The binder covers a patch of a Clostridiaceae nucleotidyltransferase domain-containing protein where an N-terminal helix lies beside a strand and loops, including the C-terminal tail. All structures and binding effects here are computed, and only experiments could confirm them.

Target: MFQKPELEQIIRQIIEKYNPQDIYVFGSYAKGVVHRYSDIDLCLIVDVQNKRAFKRRLHLEIDYDVDLDIVVYTPEQWQKYNDDPARFANIIDREGESLIGRFH

Starting binder, a nanobody: EVQLVESGGGLVQAGGSLGLSCSASGLTFSIYTMGWYRQAPGKQREFVARINFVGNTEYADTVKGRFTISRDNAKNTVYLQMNSLKPEDTAVYYCSSELTKELEYWGQGTLVTVSS

The two are predicted to dock like this:
Amino acid sequence: MFQKPELEQIIRQIIEKYNPQDIYVFGSYAKGVVHRYSDIDLCLIVDVQNKRAFKRRLHLEIDYDVDLDIVVYTPEQWQKYNDDPARFANIIDREGESLIGRFH
Amino acid sequence: EVQLVESGGGLVQAGGSLGLSCSASGLTFSIYTMGWYRQAPGKQREFVARINFVGNTEYADTVKGRFTISRDNAKNTVYLQMNSLKPEDTAVYYCSSELTKELEYWGQGTLVTVSS
């Protein structure tokens, strides 16, 4: 299953329009279990005041032709939750792939 | 088809300098993390340097202070400036690109030989 053009196009648009602090790719794509019908799952670390309004705007402004799931954390929320095992952010941090925020 | 093509390799005397470049095509270069690795004869490939899409860099300890990675997104090109070269830097140097572990690409390499 091949989603490279779709993933690249979505990420490029997100970076150009919103300049996030980081992007995590997670879900089936991050685990290497990518099939033709797999969702693209992205977590955006972005400094916005209203996450719900931001997500609505993103889905209207980003050009995509695949199932796209977006999770948003502010940098402050990410810092608070990413290493808390009770939080979904921790699953994203452990199983996802950060595009910007980590080097080895 | 993704292609990474290295250039700039050659023979240089110890203490000298050499600049490598890597031209990329078939990918959205501006969002990829770009890097350089090297493999000396009889040794495993080792990390040299990398640069993410915002310009943050990381270096192997063996090259810090001597090597500089940079990128030019308008030219789809990543560079490695190598100064104060040592015979131990002799290797085939490989360009890499990575967006995810499933989207990782390699060049065919360019040979750098540092003579004493």

Numbering runs sequentially along each chain, not by an antibody scheme. Mutations are always in the binder. Each candidate is built on and compared with the reference, the best design so far.

## Candidate 1

Q: Is E98Y predicted to improve on the reference?

A: No, it is roughly equal. In CDR3, E98 sits near the like-charged target E97. Tyrosine hydrogen-bonds to and packs against that glutamate, but binder K101 stops packing there, which may offset the benefit.

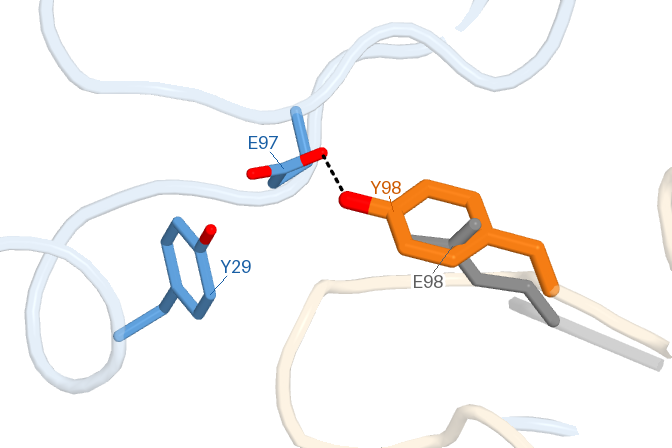
E98Y near target Y29 and E97, with the old side chain gray, the new one orange and target residues blue. Dashes in these pictures mark polar contacts in a single prediction; some don't hold up in repeat predictions, and the text doesn't count them.

## Candidate 2

Q: Is predicted binding preserved with K101F?

A: No, it is reduced. Both CDR3 residues pack on target E97 and hydrogen-bond to it through the backbone, so the contacts do not explain the drop. Lysine's positive charge may suit this acidic neighbor.

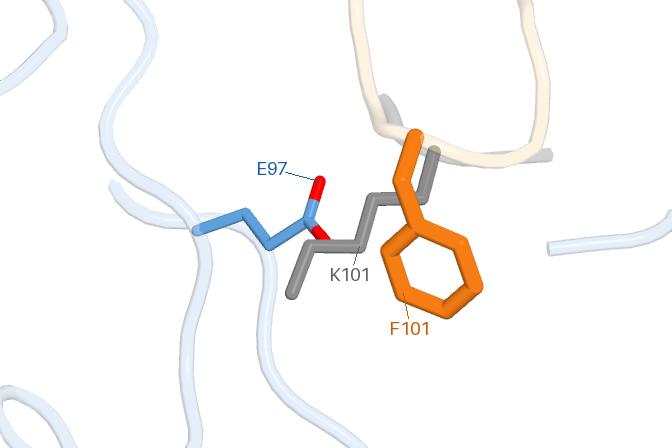
K101F beside target E97.

## Candidate 3

Q: Quick check on L27N/E58H: predicted gain, loss or wash?

A: A large loss. In the reference, L27 in CDR1 only grazes target K4 and E8, while E58 in CDR2 rests on target F103. The candidate cannot be placed reliably on the target, and neither mutation can be blamed alone.

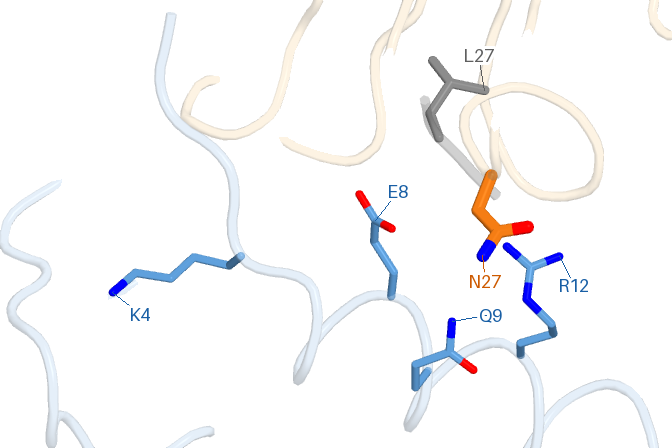
L27N near target K4, E8, Q9 and R12.

## Candidate 4

Q: What does T28I do to predicted affinity?

A: It raises it, and T28I joins the reference. In CDR1, threonine hydrogen-bonds to target E8 and packs on E8 and R12. Isoleucine gives up the hydrogen bonds but extends the packing to Q9. Covering the carbon stems of these polar helix residues appears to be worth more.

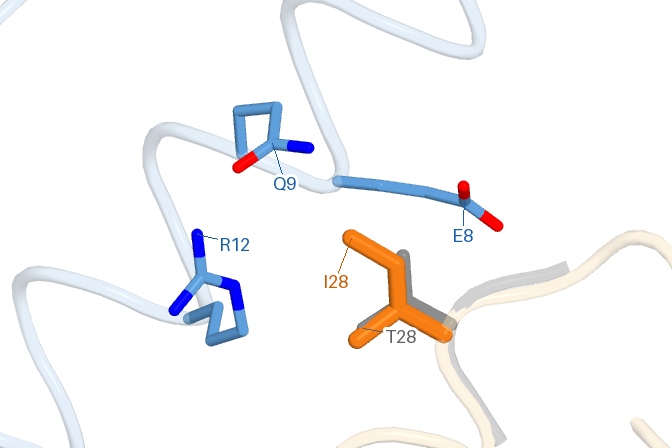
T28I with target E8, Q9 and R12.

## Candidate 5

Q: Does F53S weaken or strengthen the modelled association?

A: Neither, and the reference stays. F53 in CDR2 lies against target I15, L99 and I100, whereas serine merely brushes I15 and I100. Binder L99 and T100 also lose contact with target I11 and V25, respectively. The contacts do not explain why this costs so little.

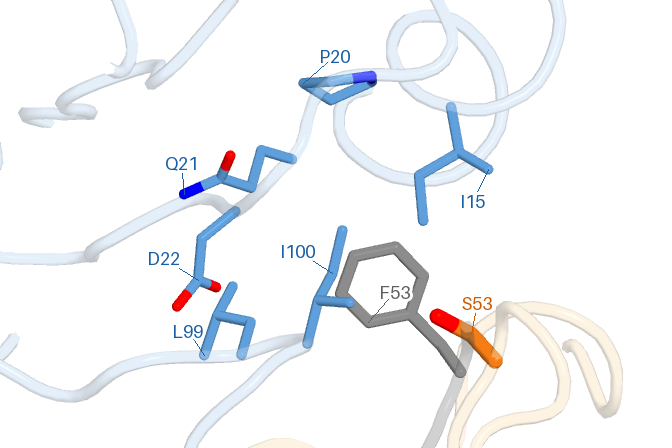
F53S near target I15, L99 and I100.

## Candidate 6

Q: How does Y32W affect the computed favorability of binding?

A: It goes down. Tryptophan keeps this CDR1 tyrosine's hydrogen bond and packing with target E8, and both it and binder V2 now touch target K4. However, binder F53 and L99 both leave target L99, so the larger ring may shift the binder's seating.

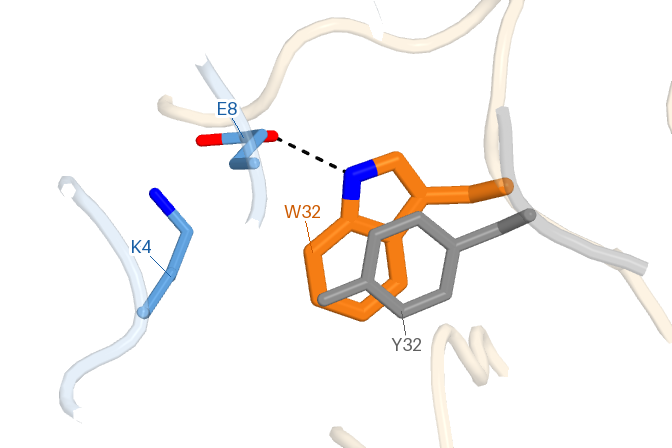
Y32W with target K4 and E8.

## Candidate 7

Q: Should F53N/K101Y be an improvement, according to the prediction?

A: No, it is a big step backward. Asparagine hardly reaches the hydrophobic target patch that F53 covers, and binder T100 leaves target V25. Tyrosine keeps lysine's contacts with target E97. The K101F result makes a ring at 101 suspect, but this pair does not isolate it.

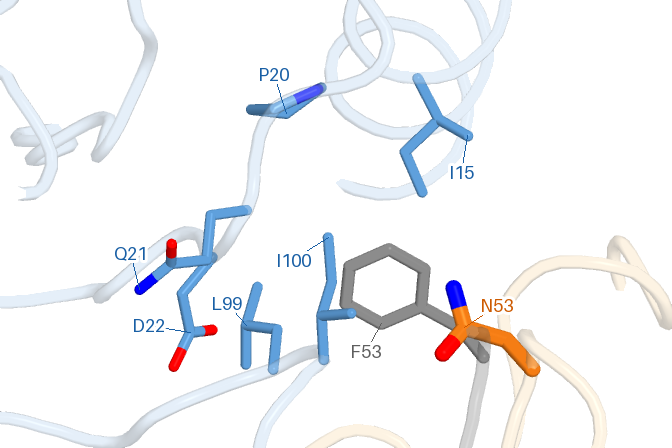
F53N near target I15, L99 and I100.

## Candidate 8

Q: Does T100Y preserve modelled binding?

A: No, it is sharply reduced. In CDR3, threonine rests on V25 in a target strand. Tyrosine instead lies against target L7, Y29 and E97, and binder F53 loses target L99. The ring is probably too bulky to settle where threonine sits.

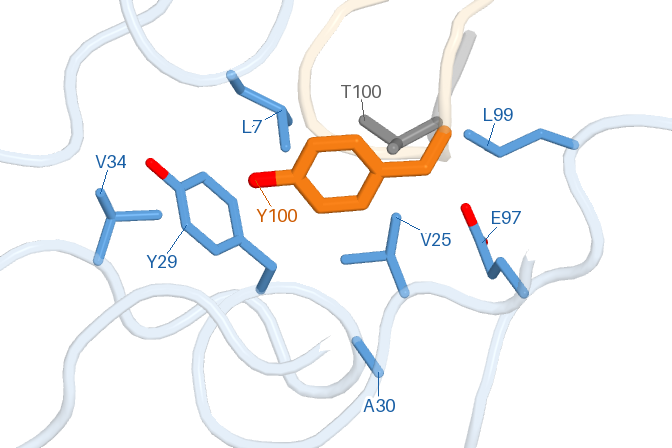
T100Y among target L7, V25, Y29 and E97.

## Candidate 9

Q: Is I28T/F53S a computed gain, loss or wash?

A: A loss. Threonine regains its hydrogen bonds to target E8 but packs only on R12. Serine again makes scant contact, and CDR3 loses packing on target I11, V25 and L99, although binder N52 gains a hydrogen bond to the target G101 backbone. Since F53S alone is neutral, removing I28 is the likelier cause.

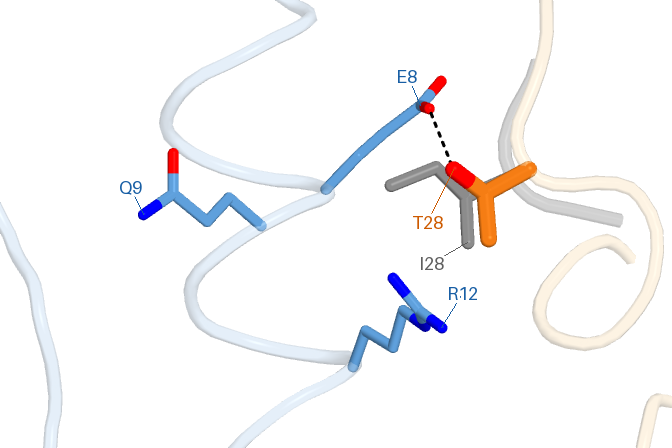
I28T with target E8, Q9 and R12.

## Candidate 10

Q: What happens to expected affinity with T100I?

A: It rises, and T100I is carried forward. Isoleucine keeps threonine's contact with target V25 and adds F2 and E97, while binder E102 also reaches target F2. A compact, branched hydrophobe seems to fill this largely nonpolar site better.

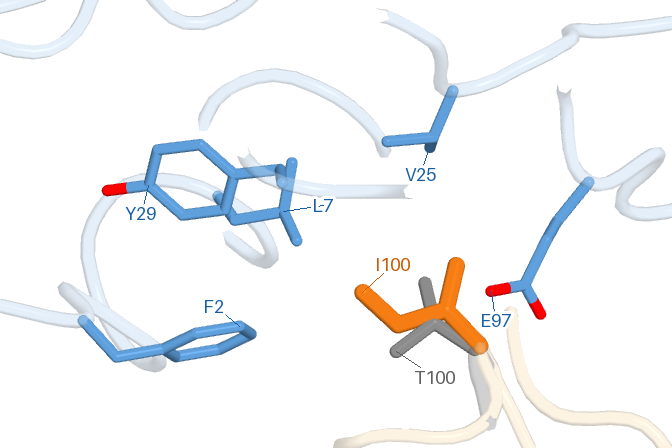
T100I among target F2, V25 and E97.

## Candidate 11

Q: Is the predicted association weaker or stronger with G26T?

A: Weaker. The backbone hydrogen bond to target K4 survives and threonine adds no contact, while binder E102 ends up near the like-charged target E97. CDR1 may need a backbone shape that glycine adopts more easily.

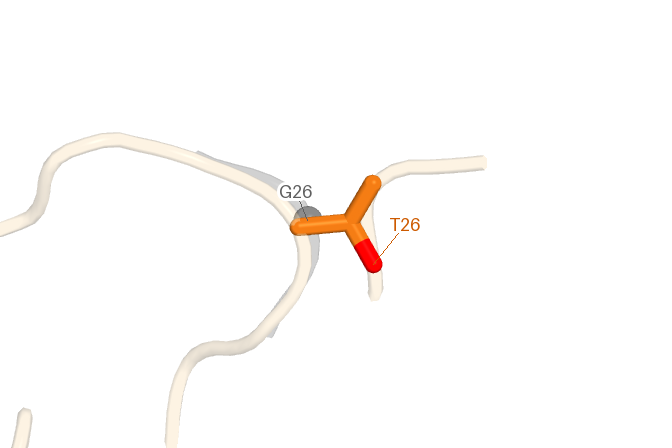
G26T, with no target residue close enough to draw.

## Candidate 12

Q: How does the computed favorability of binding respond to I100W?

A: It falls steeply. Tryptophan keeps isoleucine's partners and adds target Y29 and A30. Elsewhere, binder T33 loses a hydrogen bond to the target L99 backbone, and binder V54 and N56 leave target I100 and F103, respectively. As with tyrosine, excess bulk here seems to disturb the other loops.

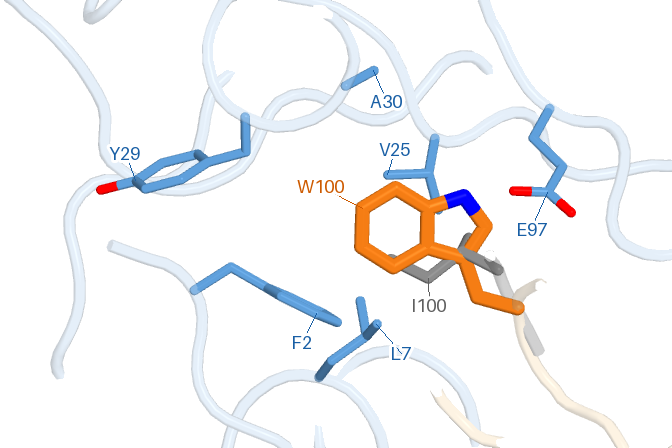
I100W among target F2, V25, Y29, A30 and E97.

## Candidate 13

Q: Is L27S predicted to beat the reference?

A: No, it is far worse, and no reliable binding arrangement emerges. Leucine only skims target K4 and E8, so its likely job is to support the shape of CDR1. L27N may therefore be enough to account for candidate 3.

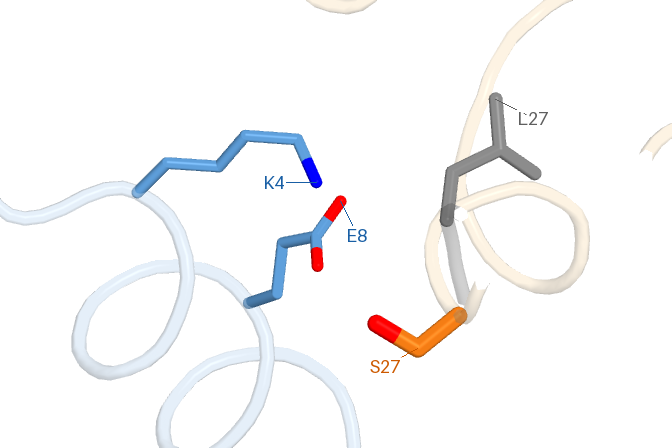
L27S laid onto the earlier design's pose, near target K4 and E8.

## Candidate 14

Q: Is expected binding maintained with I28Q?

A: No, it drops. Glutamine keeps the packing on target E8, but leaves Q9 and trades packing on R12 for a hydrogen bond. Binder R50 also gains one to the target R102 backbone. Again, nonpolar coverage at 28 appears to outweigh hydrogen bonding.

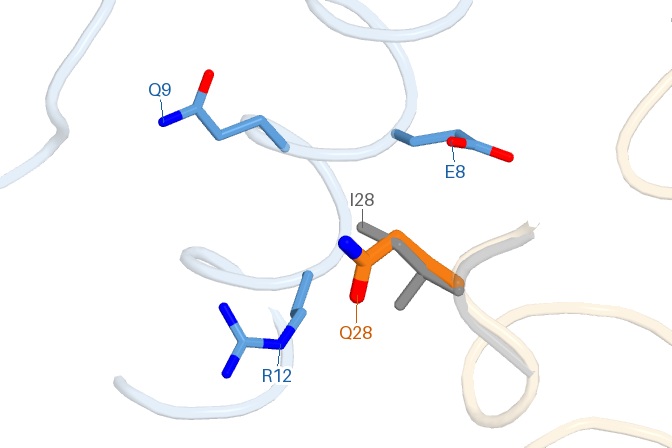
I28Q with target E8, Q9 and R12.

## Candidate 15

Q: Gain, loss or wash for L99V in the prediction?

A: A heavy loss. This CDR3 leucine touches target L7, I11 and L99, whereas valine reaches only target L99. The shorter side chain probably leaves a gap against the helix's hydrophobic face.

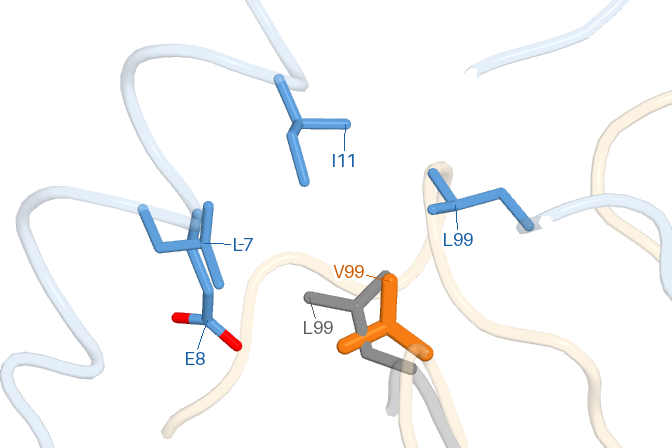
L99V near target L7, E8, I11 and L99.

## Candidate 16

Q: What does F53L/E98Y do to modelled affinity?

A: It raises it, and both mutations enter the reference. Leucine retains phenylalanine's contacts with target I15, L99 and I100. Y98 replaces the repulsion from target E97 with a hydrogen bond, and packs on E97 and H104. Nearby contacts shift: binder I100 reaches target Y29 and binder K101 bonds to the target K31 backbone, while binder I31 leaves target I15. E98Y alone is neutral on the starting design and F53L is untested alone, so the credit cannot be divided.

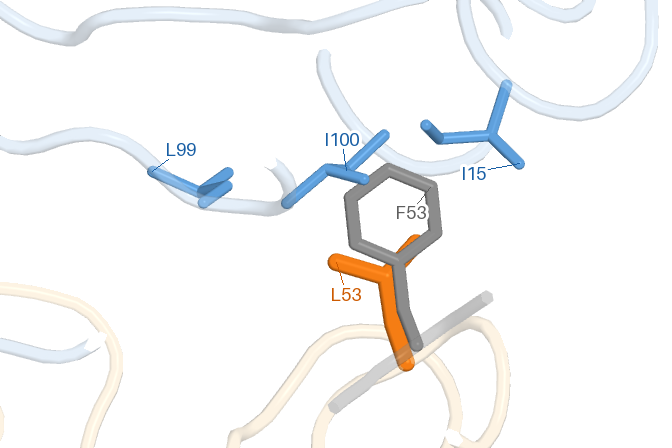
F53L with target I15, L99 and I100.

## Candidate 17

Q: Does L53P/Y98R loosen or tighten the predicted association?

A: It loosens it greatly. Proline keeps only target I100 from leucine's patch and may distort CDR2. Arginine forms a salt bridge with target E97 but lacks tyrosine's packing, and binder K101 loses its bond to target K31. Either mutation could be responsible.

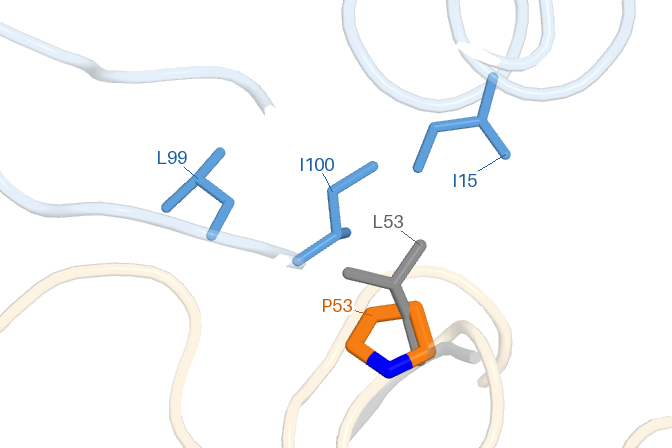
L53P near target I15, L99 and I100.

## Candidate 18

Q: How does Y32R change the computed favorability of binding?

A: It goes far down. A salt bridge to target E8 replaces tyrosine's hydrogen bond and packing. Binder G26, I100 and K101 lose their links to target K4, F2 and K31, respectively, despite some new packing on target L7 and I15. Tyrosine's particular shape may matter more than charge pairing.

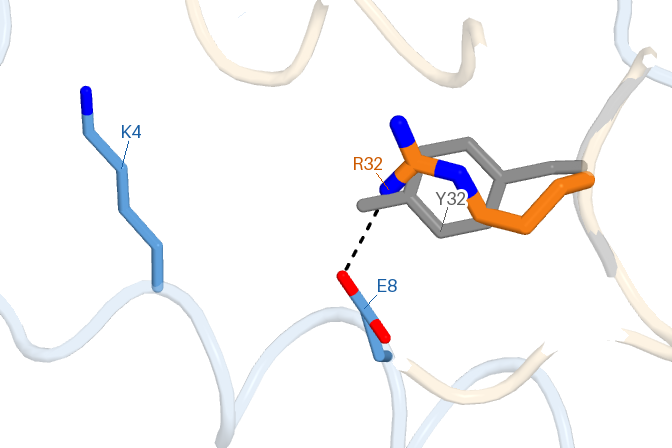
Y32R with target K4 and E8.

## What this target wants

The best design is candidate 16, which carries T28I/F53L/E98Y/T100I and is predicted to bind far better than the start, with a confidently modelled interface.

Final binder: EVQLVESGGGLVQAGGSLGLSCSASGLIFSIYTMGWYRQAPGKQREFVARINLVGNTEYADTVKGRFTISRDNAKNTVYLQMNSLKPEDTAVYYCSSYLIKELEYWGQGTLVTVSS

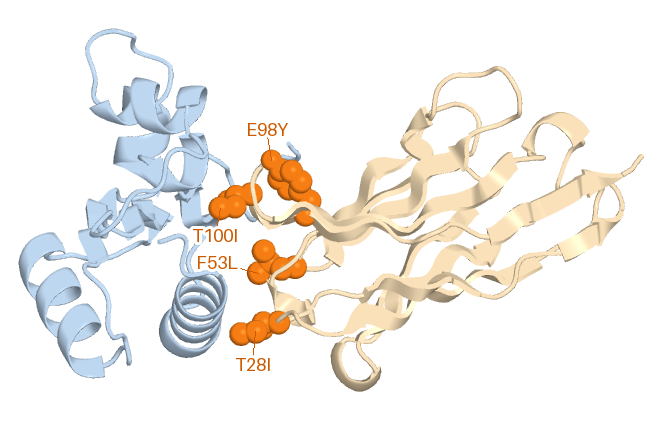
The final complex, with the target pale blue, the binder pale orange and side chains that differ from the start as orange spheres.

The predictions favor aliphatic side chains of the right size: binder I28 along target E8, Q9 and R12, binder L99 against target I11 and L99, and binder I100 against target F2, V25, Y29 and E97. They also favor binder L53 on the patch around target I15 together with binder Y98 beside target E97, though position 53 tolerates serine.

They support keeping binder Y32 on target E8, binder K101 near target E97, and binder G26 and L27, which probably shape CDR1. They disfavor polar residues at binder positions 27 and 28, a shorter side chain at 99, aromatic rings at 100 or 101, and tryptophan or arginine at 32. On this surface, a new hydrogen bond or salt bridge does not appear to repay the loss of well-fitted packing.